Biochemist: The target is a type II toxin-antitoxin system death-on-curing family toxin from the Terrabacteria group.

Target sequence: MIYLSKDQILLLHDKLIERYGGSYGVRDDGLLDSAVNAPFQSFDGNDFFPTVTDKAVRLCIGLVRNHPFIDGNKRIGALALLTTLDLNKYHFRISNAELSSVILDLAAGKINDEYLLQWVMDRID

Starting nanobody, numbered sequentially: EVQLVESGGGLVQTGDSLRLSCAASGSLASNYLMAWFRQAPGKQRELVARVWSLGLIYYADFAKVRFTISRDTAKQTVYLQMSSLRPEDTAVYYCAVPQEDTAYWGQGTQVTVSS

Computed backbone of the complex, before any changes:
Amino acid sequence: MIYLSKDQILLLHDKLIERYGGSYGVRDDGLLDSAVNAPFQSFDGNDFFPTVTDKAVRLCIGLVRNHPFIDGNKRIGALALLTTLDLNKYHFRISNAELSSVILDLAAGKINDEYLLQWVMDRID
Amino acid sequence: EVQLVESGGGLVQTGDSLRLSCAASGSLASNYLMAWFRQAPGKQRELVARVWSLGLIYYADFAKVRFTISRDTAKQTVYLQMSSLRPEDTAVYYCAVPQEDTAYWGQGTQVTVSS
């Protein structure tokens, strides 16, 4: 299983700002650490979130909700989800519009963690 | 702070069933999950099953057929129904809740399956 490191997330975020605009930079490094580590939360070294899908969704939620960057938190959340699934050879059948819509609903509090996880699980092969 | 109390363990024979319970006291986040872990003698803890507050379930491969997790939201209680028990199911079973940056867990309940 292949997961994004903090340094890889920082690199991807820099590229998103370069491509789509906005301000570079981390707003809160502690909240970034929290988002990156949340997928690996465990009971005595044994994961609550054992699957790739669990971890990818948990990372996305953390980046969107913790707001660790000055700009682009929704975009890096979406990209981190797609990238983690792709790195692990999952086929995610969605349009960019569908993904953008569900991420906006997450950010607005219209859907919760469990809903997003189920939504993703229903759309992978 | 959350406190968890497991019950329902015991000594049983191969093929028997047991129902474990875990009751949580204290405040849980609205979108919480509760999990069962187990630790056999000389082995690391392993996830058995997990259920979210709205009912989304995950089972470890070894548990999918023989174990059923369920919950009673009003009582903040999770159950593990274990059937067709085998000696390799002998372990201390722990209930756990991840909340924020920590995990809360109980003292565990011993399940012993004799051949």
């Amino acid at each position: 299983m292949i997961y994004l490191s903090k340094d890889q997330i920082l690199l991807l975020h820099d590229k998103l700002i370069e491509r789509y605009g906005g301000s570079y930079g981390v707003r809160d490094d502690g909240l970034l650490d929290s988002a990156v580590n949340a997928p690996f939360q465990s009971f005595d070294g044994n994961d609550f979130f054992p699957t790739v899908t669990d971890k990818a969704v948990r990372l996305c939620i953390g980046l969107v909700r913790n707001h660790p960057f000055i700009d682009g938190n929704k975009r890096i959340g979406a990209l981190a989800l797609l990238t983690t699934l792709d790195l692990n050879k999952y086929h995610f059948r969605i349009s960019n519009a569908e993904l953008s819509s569900v991420i906006l609903d997450l950010a607005a509090g219209k859907i919760n963690d469990e809903y997003l996880l189920q939504w993703v699980m229903d759309r992978i092969d | 702070e959350v406190q968890l109390v497991e019950s329902g363990g015991g000594l049983v024979q191969t093929g028997d069933s047991l129902r474990l319970s875990c009751a949580a006291s204290g405040s849980l986040a609205s979108n919480y999950l509760m999990a069962w872990f187990r630790q056999a003698p000389g082995k690391q803890r392993e996830l058995v099953a997990r259920v979210w507050s709205l009912g989304l379930i995950y089972y470890a491969d070894f548990a999918k057929v023989r174990f059923t997790i369920s919950r009673d939201t009003a009582k903040q209680t999770v159950y593990l129904q274990m059937s067709s028990l085998r000696p390799e199911d002998t372990a201390v079973y722990y209930c756990a809740v991840p909340q924020e940056d920590t995990a809360y867990w109980g003292q565990g309940t011993q399940v012993t399956v004799s051949s």

Structural biologist: All structures and outcomes here are computed predictions, untested by experiment.

Biochemist: What do the binder mutations W52→Y in CDR2 and A96→I in CDR3 do?

Structural biologist: They are predicted to destabilize the complex greatly, leaving no reliable pose. W52 lies against target F49, D113 and E114, and A96 against target F43 and F48. Tyrosine may cover too little, or isoleucine may crowd the phenylalanines.

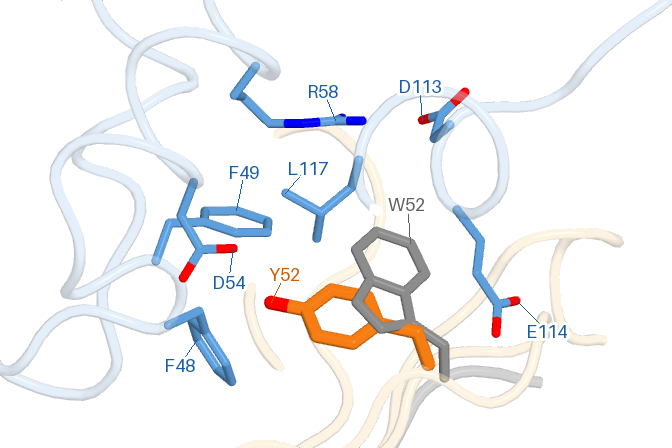
W52→Y overlaid on the earlier pose near target F49, D113 and E114, with the old side chain gray, the new orange and target residues blue. Dashes in these pictures mark polar contacts in a single prediction; the text follows the consensus of the predictions, so the two can differ.

Biochemist: And L33→D in CDR1 with T102→I in CDR3?

Structural biologist: That variant comes out far behind, with its placement uncertain. L33 rests on target F49, and the backbone of T102 hydrogen-bonds to target Q41. Burying a charge against an aromatic ring is plausibly costly.

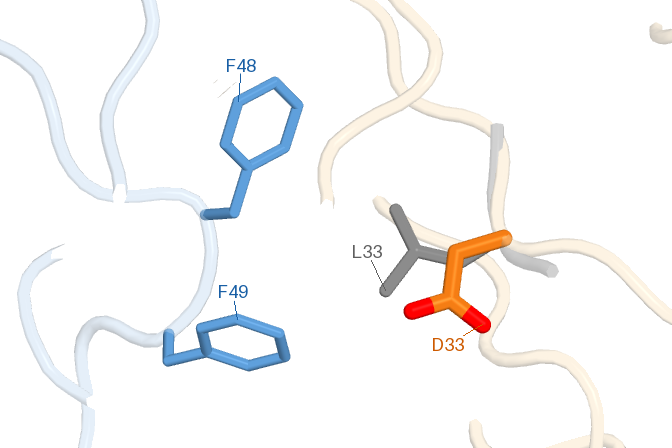
L33→D overlaid on the earlier pose beside target F48 and F49.

Biochemist: What about N31→D in CDR1 and L56→V in CDR2?

Structural biologist: The pair is expected to enhance affinity greatly and becomes the best design so far. D31 loses asparagine's hydrogen bond to target D113 and only grazes N112. V56 keeps its backbone bond to target E114 and trades L117 for Q118. Binder T102 and A103 gain hydrogen bonds to target D44, while F37 and R45 leave target F43. These shifts don't clearly explain the gain.

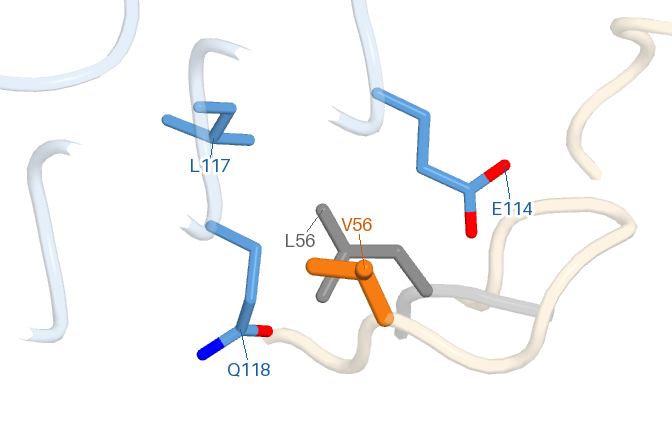
L56→V beside target E114, L117 and Q118.

Biochemist: From there, D31→T with R50→H and L54→I in CDR2?

Structural biologist: It is far inferior by the score. H50 still bonds to the backbone of target F48 but loses arginine's salt bridge to target D54. Binder positions 54 to 56 lose their backbone bonds to target E114, and T31 makes no lasting contact. The missing polar anchors may be responsible.

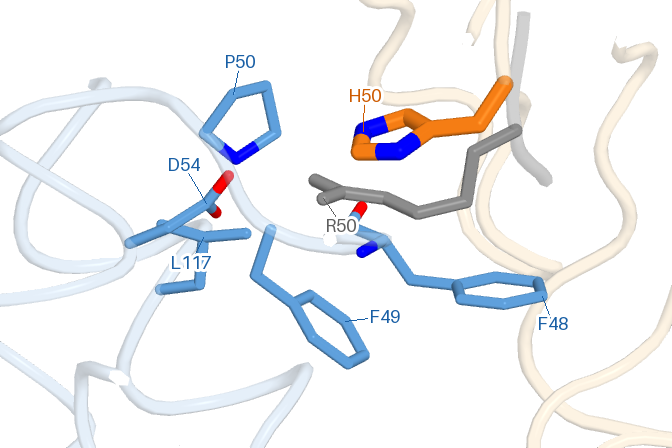
R50→H near target F48, F49 and D54.

Biochemist: How do E100→Y and A103→K in CDR3 fare?

Structural biologist: They come out far behind, with no trustworthy pose. The backbones of E100 and A103 bond to target Q41 and D44 respectively. A103 also sits against target F48, where a long, charged lysine may fit poorly.

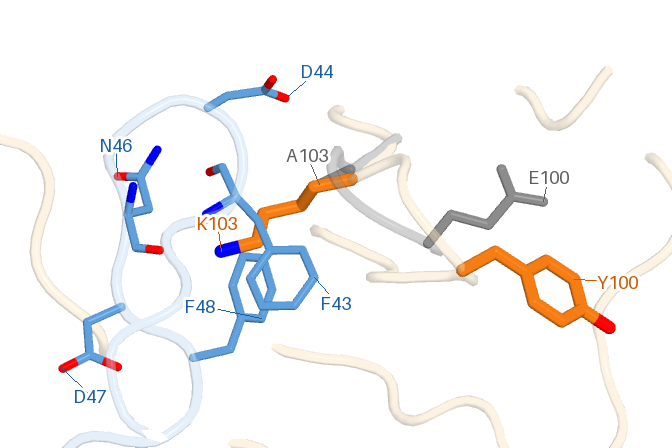
A103→K and E100→Y overlaid on the earlier pose near target D44 and F48.

Biochemist: And A35→H in CDR1 with P98→T in CDR3?

Structural biologist: The prediction is a strongly destabilized complex of uncertain geometry. Both original residues touch target F48, and P98 also meets F43. More polar side chains probably suit this greasy patch less, and histidine may lack room.

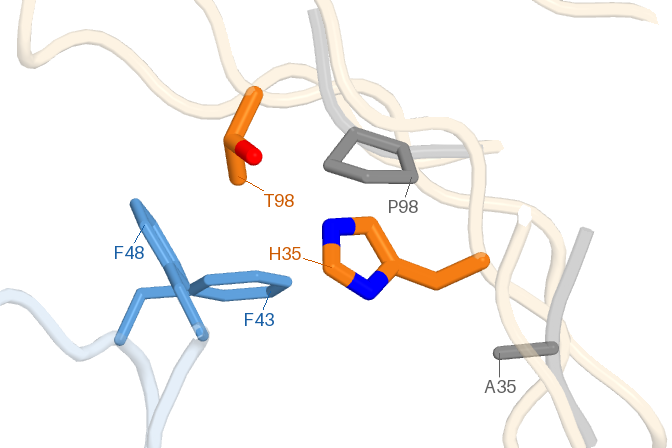
P98→T and A35→H near target F43 and F48.

Biochemist: What happens with V56→T and P98→Y?

Structural biologist: Predicted affinity is essentially unchanged, so neither is kept. T56 adds a hydrogen bond to target E114 but leaves Q118. Y98 reaches target F49 as well as F43 and F48, while CDR3 loses its bonds to target Q41 and D44. Gains and losses may cancel.

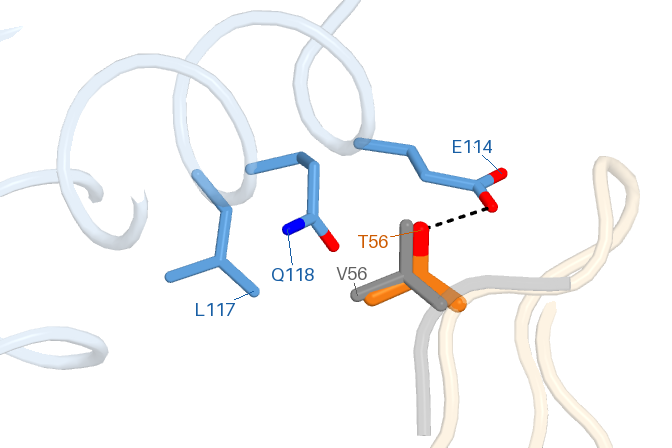
V56→T beside target E114, L117 and Q118.

Biochemist: Take A96→P, P98→A and E100→D together.

Structural biologist: They are expected to reduce affinity sharply. P96 still touches target F48, and A98 both F43 and F48, but D100 lets go of target Q41 and the bonds to D44 disappear. Moving the proline may reshape CDR3 without compensating packing.

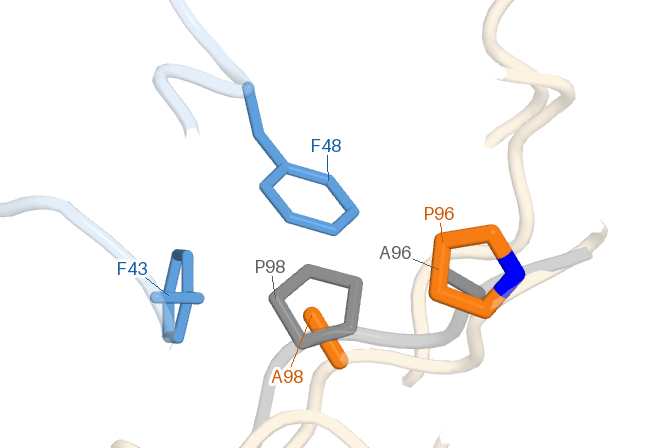
P98→A and A96→P beside target F43 and F48.

Biochemist: What of W52→F, G55→R and A96→V?

Structural biologist: This variant is far inferior by the score and cannot be placed reliably. It shrinks the ring lying on target F49, D113 and E114, and adds bulk against F48. It also replaces a glycine that bonds to target E114, perhaps through a backbone shape other residues resist.

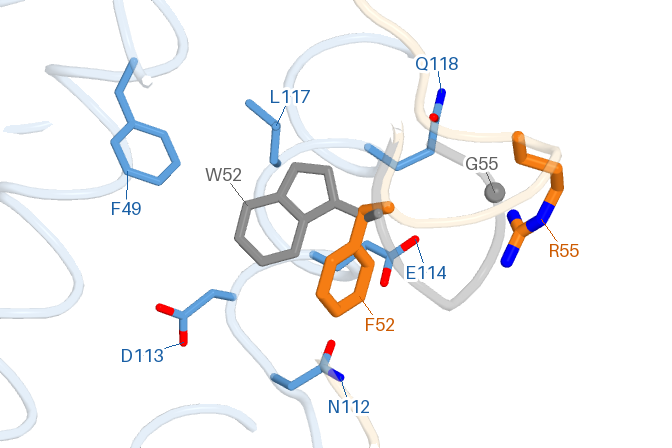
W52→F and G55→R overlaid on the earlier pose near target F49, D113 and E114.

Biochemist: And P98→L with T102→I?

Structural biologist: They come out about level and are not kept. L98 adds target F49 to its contacts, I102 loses the bond to target D44, and CDR3's backbone bonds to Q41 and D44 go too. Since I102 is tolerated here, L33→D looks the likelier problem in their earlier pairing.

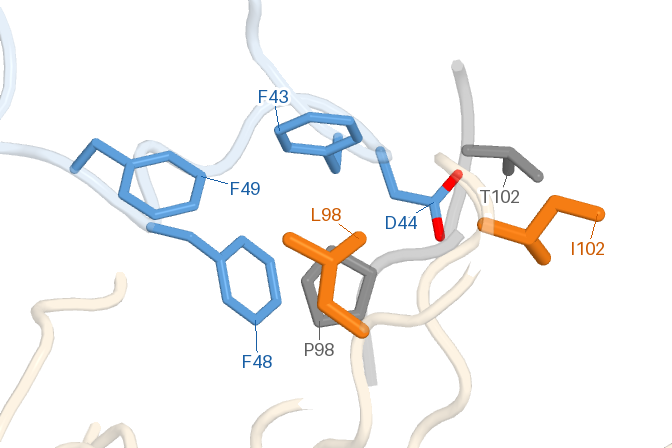
P98→L and T102→I near target F43, D44, F48 and F49.

Biochemist: How about R50→G, P98→L and T102→F?

Structural biologist: They are predicted to destabilize the complex severely, and no dependable pose emerges. Glycine cannot replace arginine's salt bridge to target D54, a likely cost, though phenylalanine may also clash where T102 bonds to target D44.

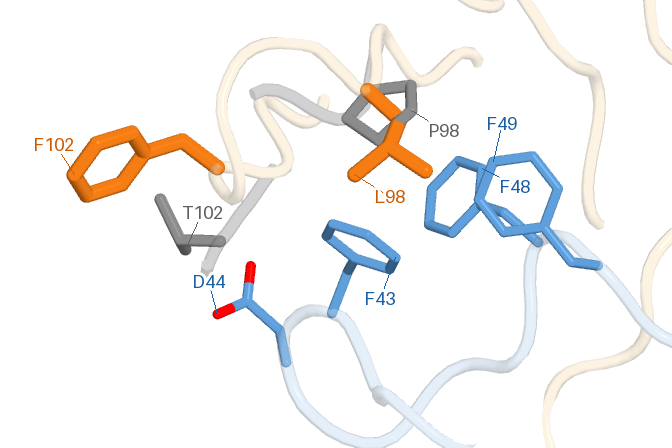
P98→L and T102→F overlaid on the earlier pose near target F43, D44, F48 and F49.

Biochemist: And L54→R with P98→L?

Structural biologist: This pair comes out ahead and becomes the best design so far. R54 keeps leucine's backbone bond and packing with target E114; its positive charge may suit that acidic neighborhood, although no salt bridge appears. L98 spans target F43, F48 and F49, and binder D31 gains a hydrogen bond to target N112. The gain comes despite CDR3 losing its bonds to target Q41 and D44.

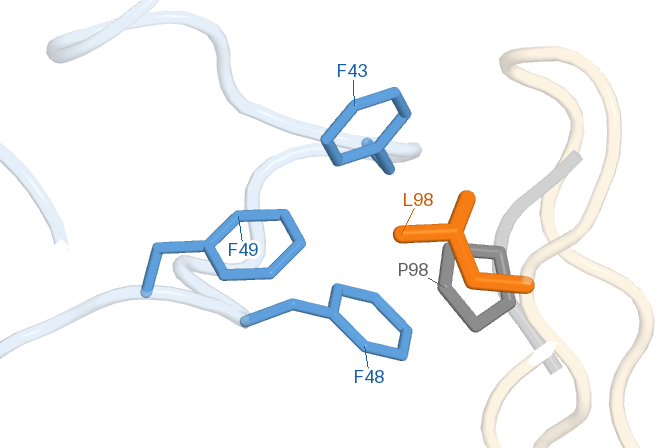
P98→L beside target F43, F48 and F49.

Biochemist: Building on that, R54→F and A96→Q?

Structural biologist: Expected affinity is greatly reduced, and the pose is uncertain. Phenylalanine removes the charge beside target E114, while glutamine puts polar bulk against target F48. Leucine is tolerated at binder position 54, so crowding at 96 seems more suspect.

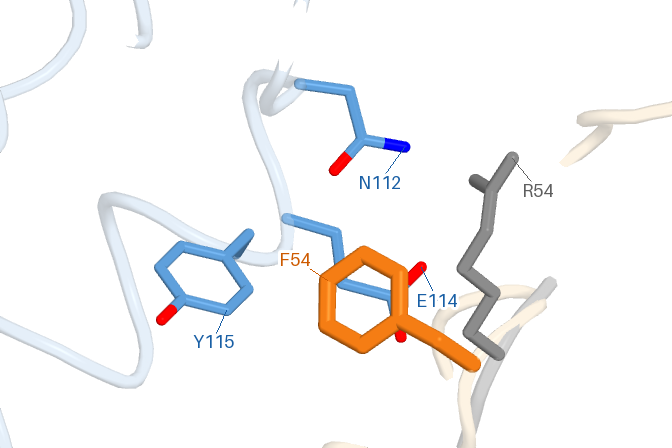
R54→F overlaid on the earlier pose near target N112, E114 and Y115.

Biochemist: What about Y58→Q in CDR2 and A103→W?

Structural biologist: They fall far behind in the prediction, without a reliable arrangement. Glutamine removes the ring resting on target P50 and T51, and tryptophan may be too large for alanine's place against target F48.

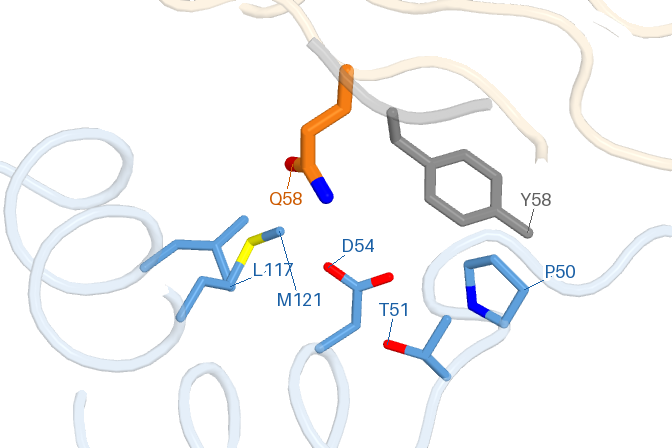
Y58→Q near target P50, T51 and M121.

Biochemist: And A29→S and Y32→H in CDR1, with V56→L?

Structural biologist: That variant is superior by the score and becomes the best design so far. Binder positions 29 and 32 make no persistent contact before or after. The restored L56 keeps valine's contacts with target E114 and Q118 and extends to L117 and M121. Fuller packing on this helix is a plausible reason, though the CDR1 mutations could help indirectly.

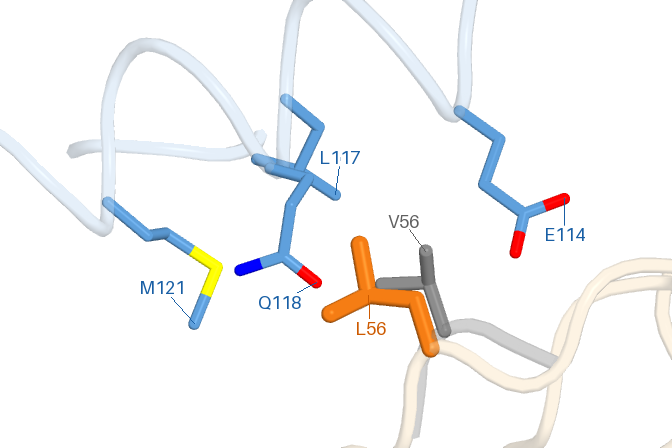
V56→L beside target E114, L117, Q118 and M121.

Biochemist: On that design, D31→N and Y58→K?

Structural biologist: They are expected to reduce affinity substantially. N31 loses the hydrogen bond to target N112 and only brushes it. K58 retains target T51 and reaches M121 but abandons P50. Binder L56 also loses target M121, and A35 loses F48. A flexible lysine may cover proline less well than a flat ring does.

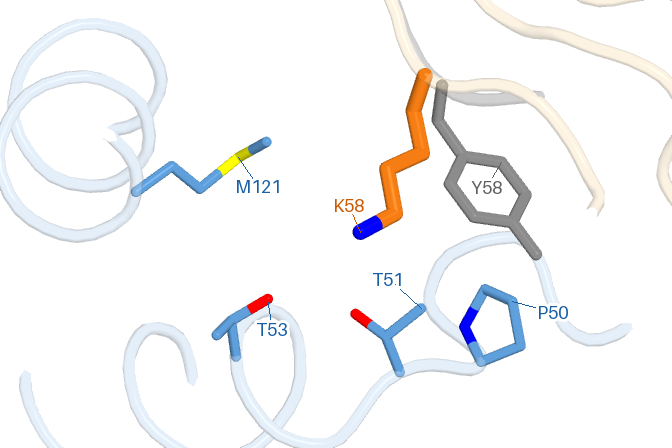
Y58→K near target P50, T51 and M121.

Biochemist: What do D31→L, L33→F and L56→I give?

Structural biologist: The result is far inferior by the score. L31 swaps the bond to target N112 for packing on D113. F33 touches target F48 and F49 as leucine does, and I56 keeps its helix packing but loses the backbone bond to target E114. Binder A35 also leaves target F48, and W52 leaves D113. Lost hydrogen bonds and altered packing could both contribute.

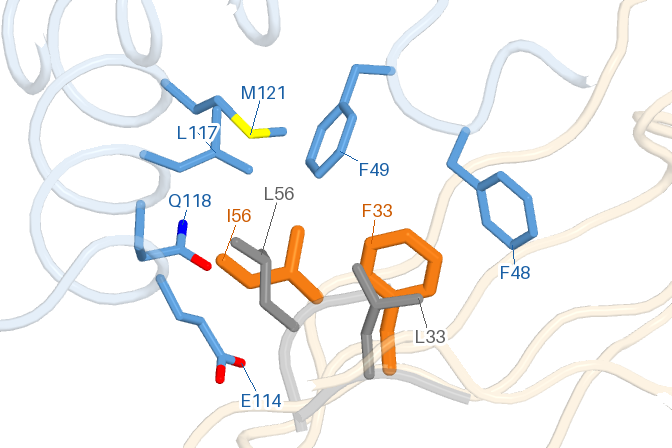
L56→I and L33→F near target F48, F49, E114 and L117.

Biochemist: Which design is best overall?

Structural biologist: The one carrying A29→S, N31→D, Y32→H, L54→R and P98→L, with leucine back at 56. It comes out far ahead of the start, with a confidently predicted interface.

Final sequence: EVQLVESGGGLVQTGDSLRLSCAASGSLSSDHLMAWFRQAPGKQRELVARVWSRGLIYYADFAKVRFTISRDTAKQTVYLQMSSLRPEDTAVYYCAVLQEDTAYWGQGTQVTVSS

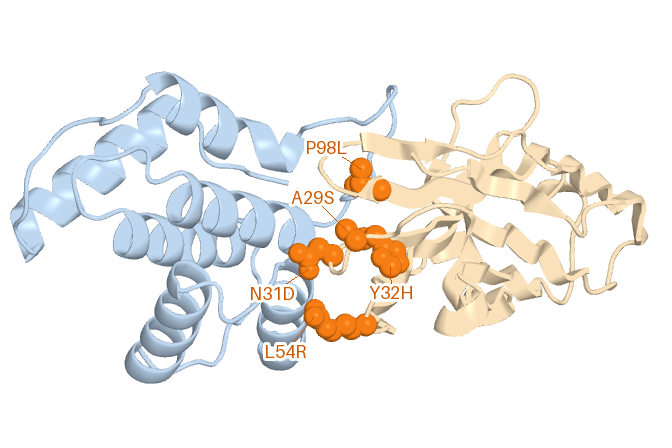
The final complex, with the target pale blue, the binder pale orange and side chains differing from the start as orange spheres.

Biochemist: So what does this target want from a binder?

Structural biologist: The predictions favor hydrophobic cover for the loop bearing target F43, F48 and F49, from binder L33 and L98 alongside small alanines at 35, 96 and 103. Binder Y58 covers target P50 and T51, and W52 links that loop to the helix carrying target E114 and L117. Binder L56 packs along that helix.

The favored polar anchors are binder R50 pairing with target D54, D31 bonding to target N112, and the backbone of R54, G55 and L56 holding target E114. CDR3's bonds to target Q41 and D44 appear dispensable.

Because mutations always come in groups, individual credit remains an inference. Still, the predictions argue against enlarging those alanines, placing charge against the target's phenylalanines, shrinking W52, or giving up R50, D31 or the ring of Y58.